# Nanobody variants against a Bacillota head-tail adaptor protein

Target, the head-tail adaptor protein: MLEVAHLFKPSTLIFNTIIHIQNRKQTIVNGAPDIDYVDADPALDYCNWKGRGGTESIQAGSLIVYDTAELTMWYRPDISERDRVLLNDDPSKVYEIINIENVEMRNQYMILKVQRVVNA

Starting nanobody, numbered sequentially like the target: QVQLVESGGGLVQAGGSLRLSCAASGRTDSIIVVGWFRQAPGKEREFVAAIYWRAPRTYYADSVKGRFTISRDNAKNTVYLQMNSLKPEDTAVYYCAAGWAAYFEFPEELYDYWGQGTQVTVSS

Co-folded model of the target and the binder:
Amino acid sequence: MLEVAHLFKPSTLIFNTIIHIQNRKQTIVNGAPDIDYVDADPALDYCNWKGRGGTESIQAGSLIVYDTAELTMWYRPDISERDRVLLNDDPSKVYEIINIENVEMRNQYMILKVQRVVNA
Amino acid sequence: QVQLVESGGGLVQAGGSLRLSCAASGRTDSIIVVGWFRQAPGKEREFVAAIYWRAPRTYYADSVKGRFTISRDNAKNTVYLQMNSLKPEDTAVYYCAAGWAAYFEFPEELYDYWGQGTQVTVSS
Repeated sequence: MLEVAHLFKPSTLIFNTIIHIQNRKQTIVNGAPDIDYVDADPALDYCNWKGRGGTESIQAGSLIVYDTAELTMWYRPDISERDRVLLNDDPSKVYEIINIENVEMRNQYMILKVQRVVNA
Repeated sequence: QVQLVESGGGLVQAGGSLRLSCAASGRTDSIIVVGWFRQAPGKEREFVAAIYWRAPRTYYADSVKGRFTISRDNAKNTVYLQMNSLKPEDTAVYYCAAGWAAYFEFPEELYDYWGQGTQVTVSS
């Protein structure tokens, strides 16, 4: 145990960032679809958060700027693309999960790519 | 600064149970992980169990899985170690510690704050 720990680098896989996870739910209300976000169970978890800076895209002729990040966290089966996370449990920092990688390879950890729209 | 105080140790016969407590005070809002470690006479201190302060993730050494349960009560700033089916080889001084978690590892170097320890003795 201690031999591996002596070589551990500070930037490698320390899970110190708290996130609040919400699942996207589509229900029918009076015969029409309704989209809601409900807390996952458990709602809070810890991850390694790596900010990737702004990403630009042109959609329908307009420039859109995204704030993107890559999260590494312990595996859990209840998170899907289009769910969302709140950075540091802060409701002003809401990110959509756009991609989940490596979830089924070993069921040990998962990598989430997340984004939010940031236009001046 | 975080201060940690263990309690609940004692003498118990093999097959018995004990519940250890780790009361945290000071800047408890900075705690990320609380772990239990133990040290038997003449041996290196070893990891026992860990729990995240604000998430329900728990981890156990293989030697205690199924017998020990770690839990927390954040309203009391206290972490518990419920030890069941105790064996003579569980005899040790048990320490709680507060620190950080790394991917699949709980090295002592990531724990900045340590309690003074509580003795657990399991007689045969």

All structures here were computed, and every statement about binding is a prediction drawn from a modelled interface, not a measurement.

## CDR2 and CDR3

The first variant had glycine in place of Pro56, glutamate in place of Trp100 and phenylalanine in place of Tyr111. Benchmarked against the starting template, it ranked lower for predicted binding. CDR2's Pro56 had rested on target Pro42, and CDR3's Trp100 on target Ile14 and Asn16, while Tyr111 had no stable contact. The variant could not be placed reliably, and no single replacement could be blamed.

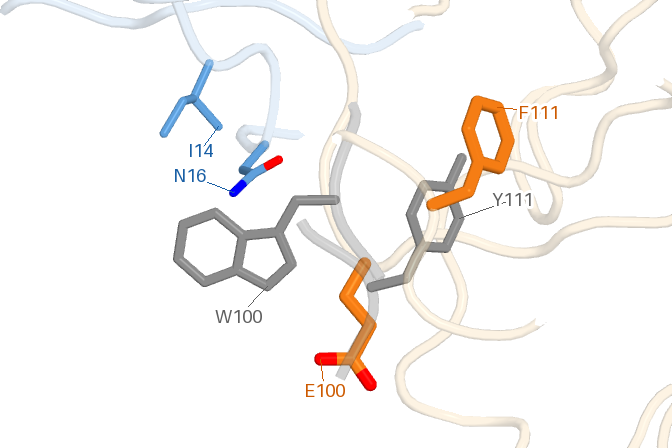
Glutamate in place of Trp100 and phenylalanine in place of Tyr111, with target Ile14 and Asn16; old side chains are gray, new ones orange and target residues blue. In every panel, a dashed line is a polar contact in that particular model; the description keeps to bonds found in a majority of the models.

With valine in place of Arg54 in CDR2, modelled binding dropped. Arginine had lain against target Ile18 and Tyr46, hydrogen-bonded to Tyr46 through the backbone and formed a salt bridge with Asp89. Short, uncharged valine kept only the Tyr46 packing. The nanobody also shifted, breaking CDR3's backbone bonds to target Leu13 and Phe15, which suggested that arginine helped set the pose.

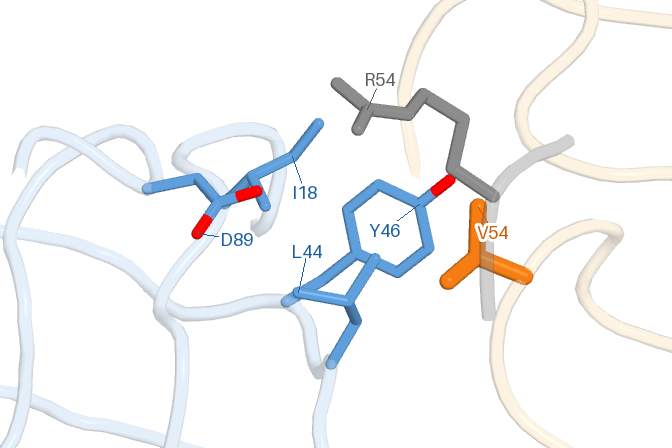
Valine in place of Arg54, with target Ile18, Leu44, Tyr46 and Asp89.

In the variant with phenylalanine in place of Tyr59, isoleucine in place of Tyr103 and glycine in place of Phe104, predicted recognition of the target was better. Phe59 in CDR2 lost the hydrogen bond to target Trp74 but stayed against its ring. In CDR3, Ile103 preserved the backbone bond to target Leu13 and the packing on Phe15 and Tyr109. Gly104 traded Trp74 contact for a backbone bond to Tyr109, while binder Phe106 reached Trp74 and Ala55 gained target Leu44 and Asp45. Shedding bulk may have let CDR3 settle closer, though the replacements were not separated. This became the template.

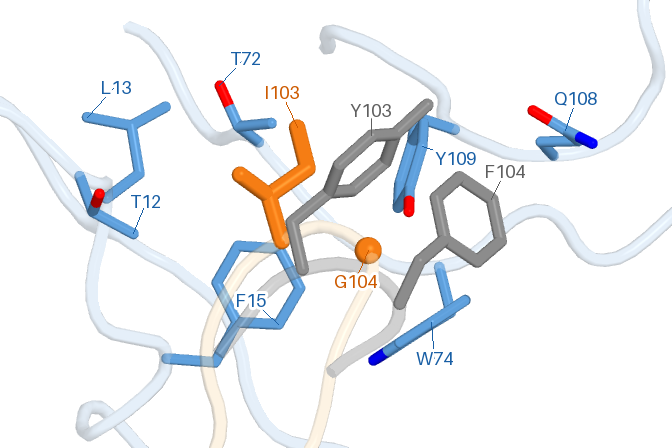
Isoleucine in place of Tyr103 and glycine in place of Phe104, with target Leu13, Phe15, Trp74 and Tyr109.

## CDR3 along target Leu13 to Asn16

Our model estimated that lysine in place of Ala101 left binding about unchanged. Alanine had shared a backbone hydrogen bond with target Phe15, whereas lysine only grazed Ile14 and Asn16. The pose shifted: binder Ala102 took over the Phe15 bond, residue 100 gained one to Asn16, and Ile103 lost its bond to Leu13. These exchanges apparently cancelled, and the template stayed.

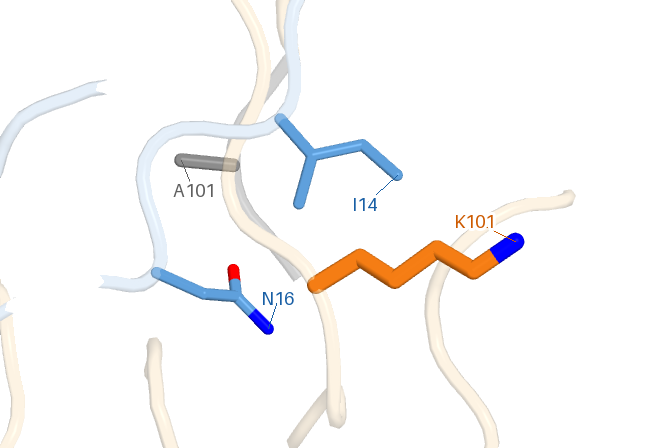
Lysine in place of Ala101, with target Ile14 and Asn16 and the old binder laid onto the new pose.

Against the template, the variant with proline in place of Ala102 lost on predicted affinity. Alanine had brushed target Thr12 through Phe15, and Trp74; proline brushed only Leu13 and Trp74. Binder Ala55 and Phe106 also lost contacts. Proline restricts the backbone and lacks an amide hydrogen, which probably suited this closely held loop poorly.

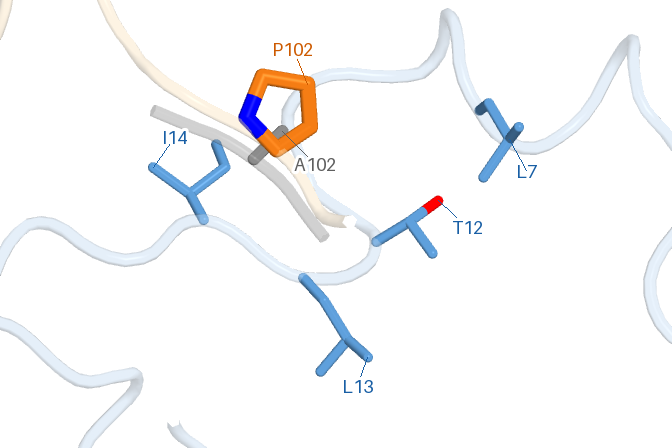
Proline in place of Ala102, with target Leu7, Thr12, Leu13 and Ile14.

## The surfaces around target Tyr46 and Ile14

The variant with serine in place of Arg54 ranked below the template for predicted binding. Serine still met target Tyr46 but reached neither Ile18 nor Asp89. Since a small polar residue fared poorly just as valine had, arginine's length, charge or both seemed to matter.

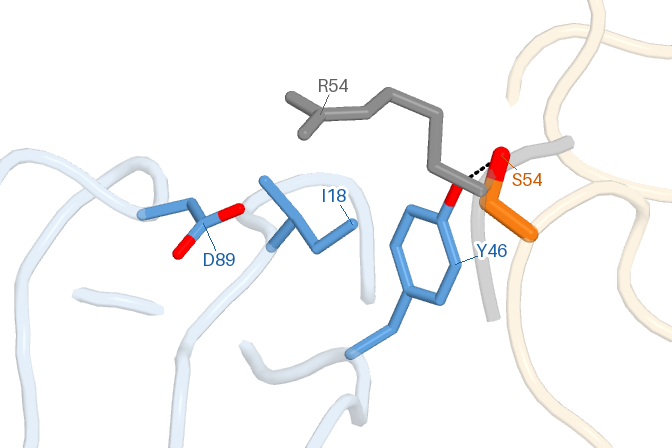
Serine in place of Arg54, with target Ile18, Tyr46 and Asp89.

With leucine in place of Trp100, isoleucine in place of Ala101 and threonine in place of Phe106, modelled binding dropped steeply. These CDR3 positions had supplied packing on target Ile14 and Asn16, the backbone bond to Phe15 and contact with Trp74. No dependable pose emerged, so the contacts could not explain the loss.

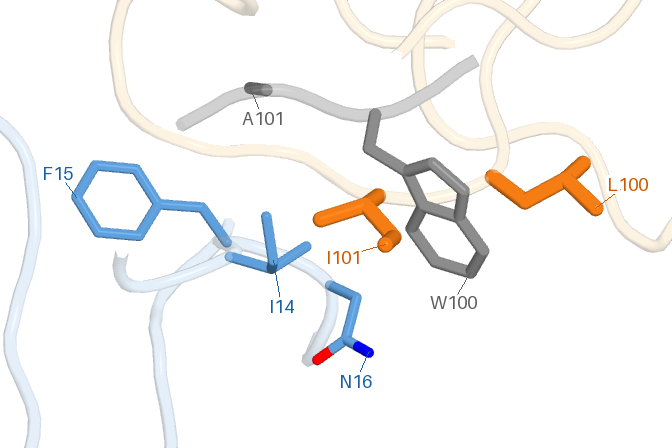
Leucine in place of Trp100 and isoleucine in place of Ala101, laid onto the template's pose, with target Ile14, Phe15 and Asn16.

In the variant with valine in place of Ala55, predicted recognition was poorer. Both residues sat against target Leu44, Asp45 and Tyr46, so the added bulk found no new partner. Farther off, binder Phe106 left Trp74, while binder Glu109 and Leu110 met target Leu7 and Phe8. A branched side chain in this snug CDR2 site may have nudged the whole nanobody.

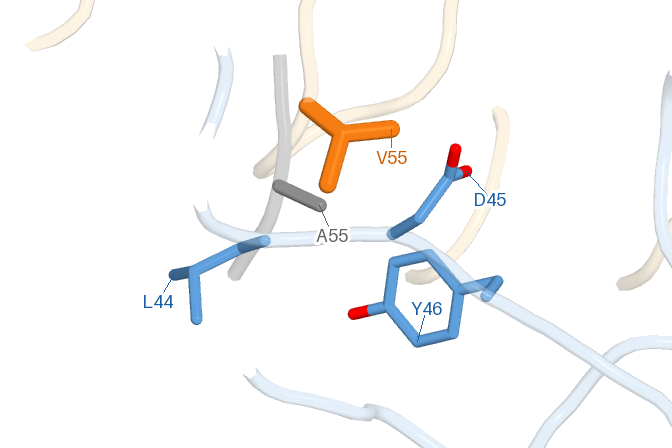
Valine in place of Ala55, with target Leu44, Asp45 and Tyr46.

## The later part of CDR3

Our model estimated that lysine in place of Glu105 did not appreciably change binding. Neither residue held a lasting contact, which probably explained why reversing the charge mattered so little. Binder Phe106 lost its contact with target Trp74.

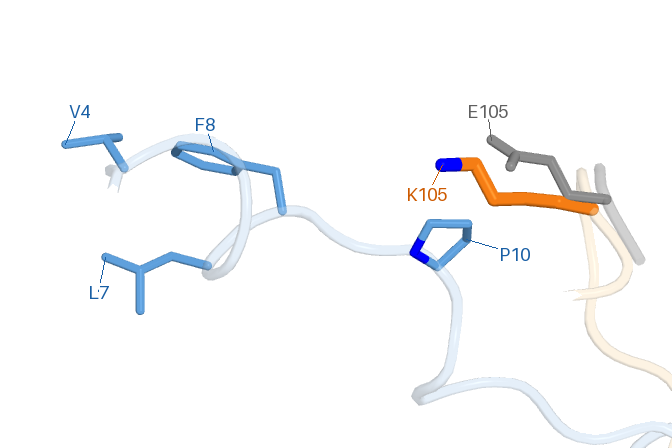
Lysine in place of Glu105, with target Val4, Leu7, Phe8 and Pro10.

Against the template, the variant with tryptophan in place of Phe106 roughly tied on predicted affinity. Phenylalanine had leaned on target Trp74, but the larger ring found no steady partner. That contact therefore appeared dispensable in this template.

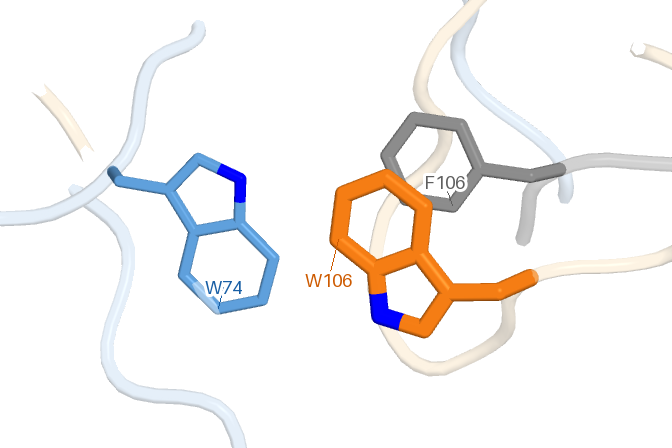
Tryptophan in place of Phe106, with target Trp74.

The variant with valine in place of Glu105 ranked about level with the template for predicted binding. Like glutamate and lysine, hydrophobic valine did not engage the target consistently. None of these three variants was carried forward.

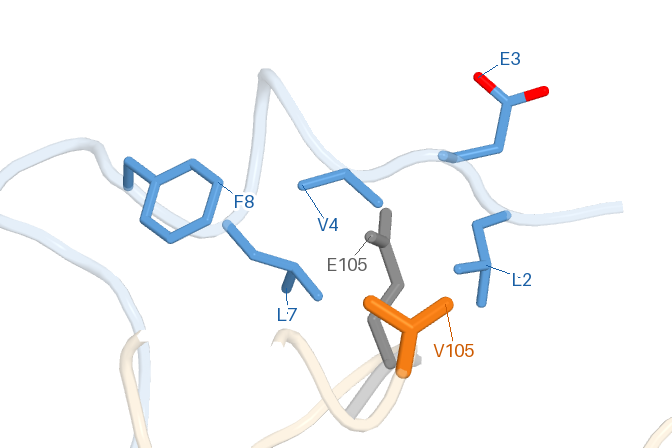
Valine in place of Glu105, with target Leu2, Glu3, Val4, Leu7 and Phe8.

## CDR2 beside target Pro42 to Tyr46

With leucine in place of Ala55, valine in place of Pro107 and isoleucine in place of Leu110, modelled binding fell sharply. Leu55 kept alanine's partners, target Leu44, Asp45 and Tyr46, but binder Arg54 came away from Tyr46. In CDR3, Val107 gained contact with target Leu7, while Ile110 lost leucine's contact with Ile14. Crowding at position 55 would fit the earlier valine result, although the CDR3 replacements could also have contributed.

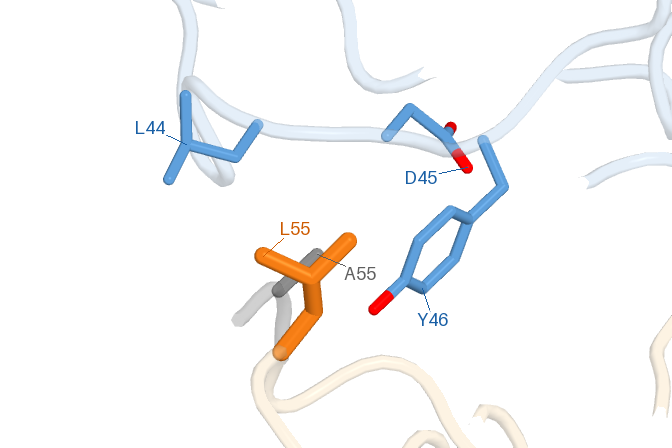
Leucine in place of Ala55, with target Leu44, Asp45 and Tyr46.

In the variant with arginine in place of Pro56, predicted recognition was essentially intact. Arginine kept the contact with target Pro42 and added a salt bridge to Asp41. Binder Tyr52 gained a hydrogen bond to target Trp74, while Ala55 lost Leu44. Salt bridges near solvent often yield little, which may explain the tie. The template stayed.

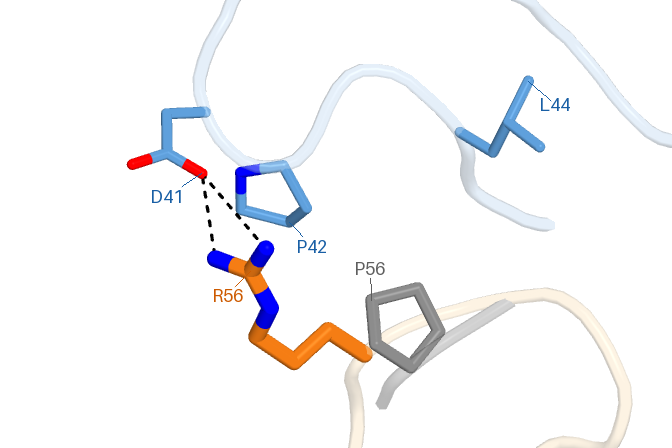
Arginine in place of Pro56, with target Asp41, Pro42 and Leu44.

## Around target Asn16, Pro10 and Leu44

Our model estimated that glutamate in place of Trp100 boosted binding. Tryptophan's packing on target Ile14 and Asn16 gave way to a backbone hydrogen bond to Asn16. Binder Ile103 lost its bond to Leu13, and Leu110 left Ile14. The contacts did not readily explain the gain, though removing the large ring may have let the loop reseat. This replacement, also part of the lower-ranked first variant, now entered the template.

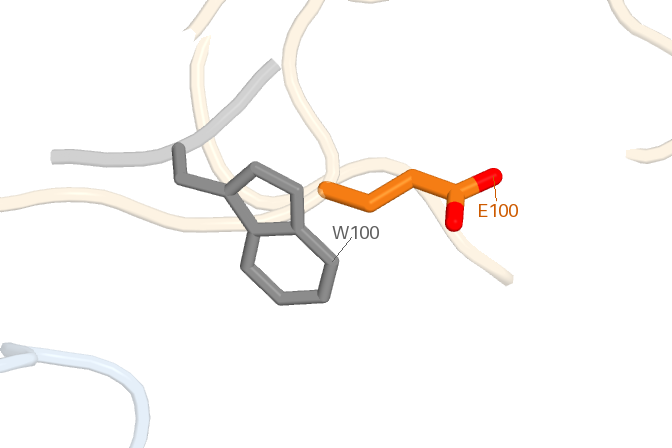
Glutamate in place of Trp100, with the old binder laid onto the new pose and no target residue close enough to be drawn.

Against this template, the variant with lysine in place of Ala101 won on predicted affinity. Alanine now only skimmed target Ile14 and Asn16, whereas lysine lay against Ile14, presumably through its hydrocarbon stem. Binder Ala102 also settled onto Phe15. The same replacement had been neutral beside Trp100, so its value apparently depended on Glu100. It was carried forward.

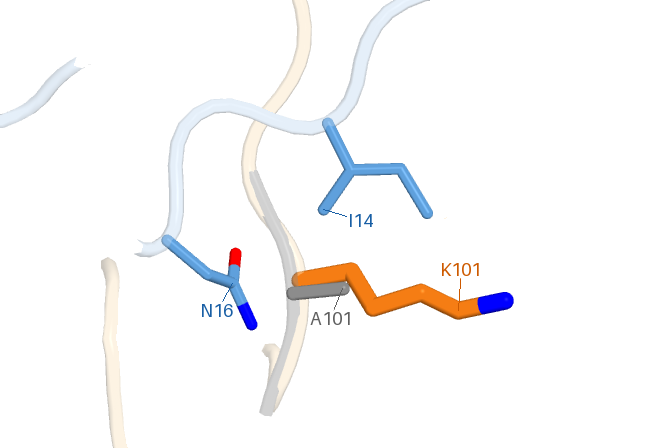
Lysine in place of Ala101, with target Ile14 and Asn16.

The variant with valine in place of Ala55, alanine in place of Pro56 and alanine in place of Gly104 ranked far below the template for predicted binding. Val55 kept the same partners, and Ala56 retained target Pro42 but lost Leu44. Gly104's backbone hydrogen bonds to target Pro10 and Tyr109 became mere packing. Binder Ile103 and Glu105 lost their hold on Ser11, and Phe106 left Trp74. The added methyl at 104 may have pushed the loop away, but valine at 55 had already been unfavorable alone.

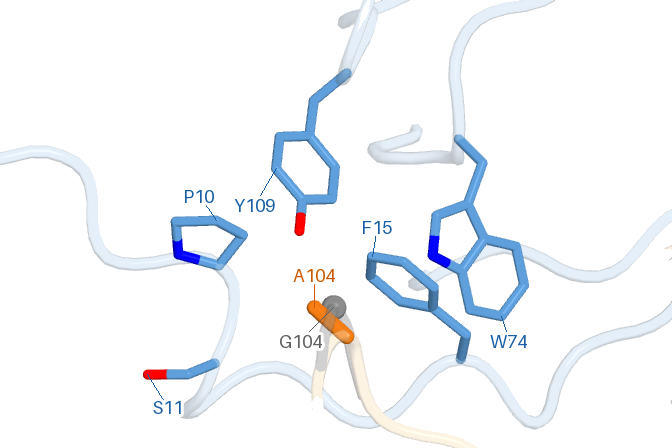
Alanine in place of Gly104, with target Pro10, Ser11, Phe15, Trp74 and Tyr109.

## What the target favors

The best design carried Phe59, Glu100, Lys101, Ile103 and Gly104. It ranked far above the start for predicted binding, with a confidently modelled interface.

Its sequence: QVQLVESGGGLVQAGGSLRLSCAASGRTDSIIVVGWFRQAPGKEREFVAAIYWRAPRTFYADSVKGRFTISRDNAKNTVYLQMNSLKPEDTAVYYCAAGEKAIGEFPEELYDYWGQGTQVTVSS

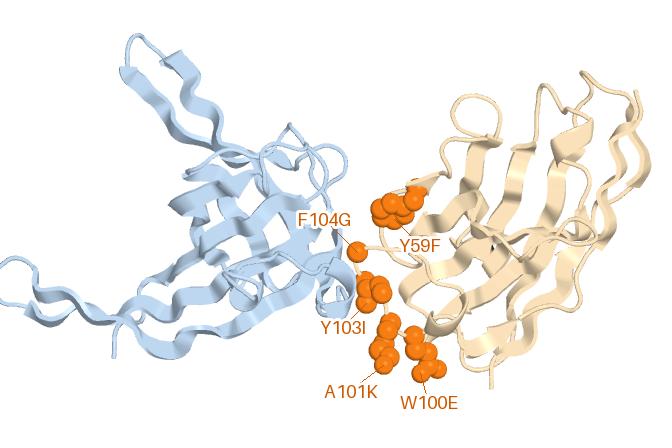
The final complex, with the target pale blue, the binder pale orange and side chains that differ from the start as orange spheres.

The predictions favored a CDR3 whose backbone lay close to the target. Binder Glu100 and Ala102 hydrogen-bonded to target Asn16, Ala102 to Phe15, and Gly104 to Pro10 and Tyr109. Glutamate was preferred to tryptophan at 100, with a long lysine beside it covering target Ile14. Small residues suited 102 and 104, while hydrophobic Ile103 met target Ser11 and Ile14. Positions 105 and 106 tolerated replacement in an earlier template, although Glu105 finally bonded to Ser11.

On the other side, binder Ile32, Tyr52, Arg54 and Ala55 gathered around target Tyr46. The predictions favored alanine at 55 and arginine at 54, even though the final model lacked its Asp89 salt bridge. Position 56 accepted proline or arginine against target Pro42. Binder Arg57, never varied, paired with target Asp45 and hydrogen-bonded to the backbone of Trp74 and Tyr75, despite the like charge of nearby Arg76. Aromatic Phe59 and Phe106 rested on Trp74.

The predictions disfavored short residues at 54, added bulk at 55, proline at 102 and, less certainly, any side chain at 104.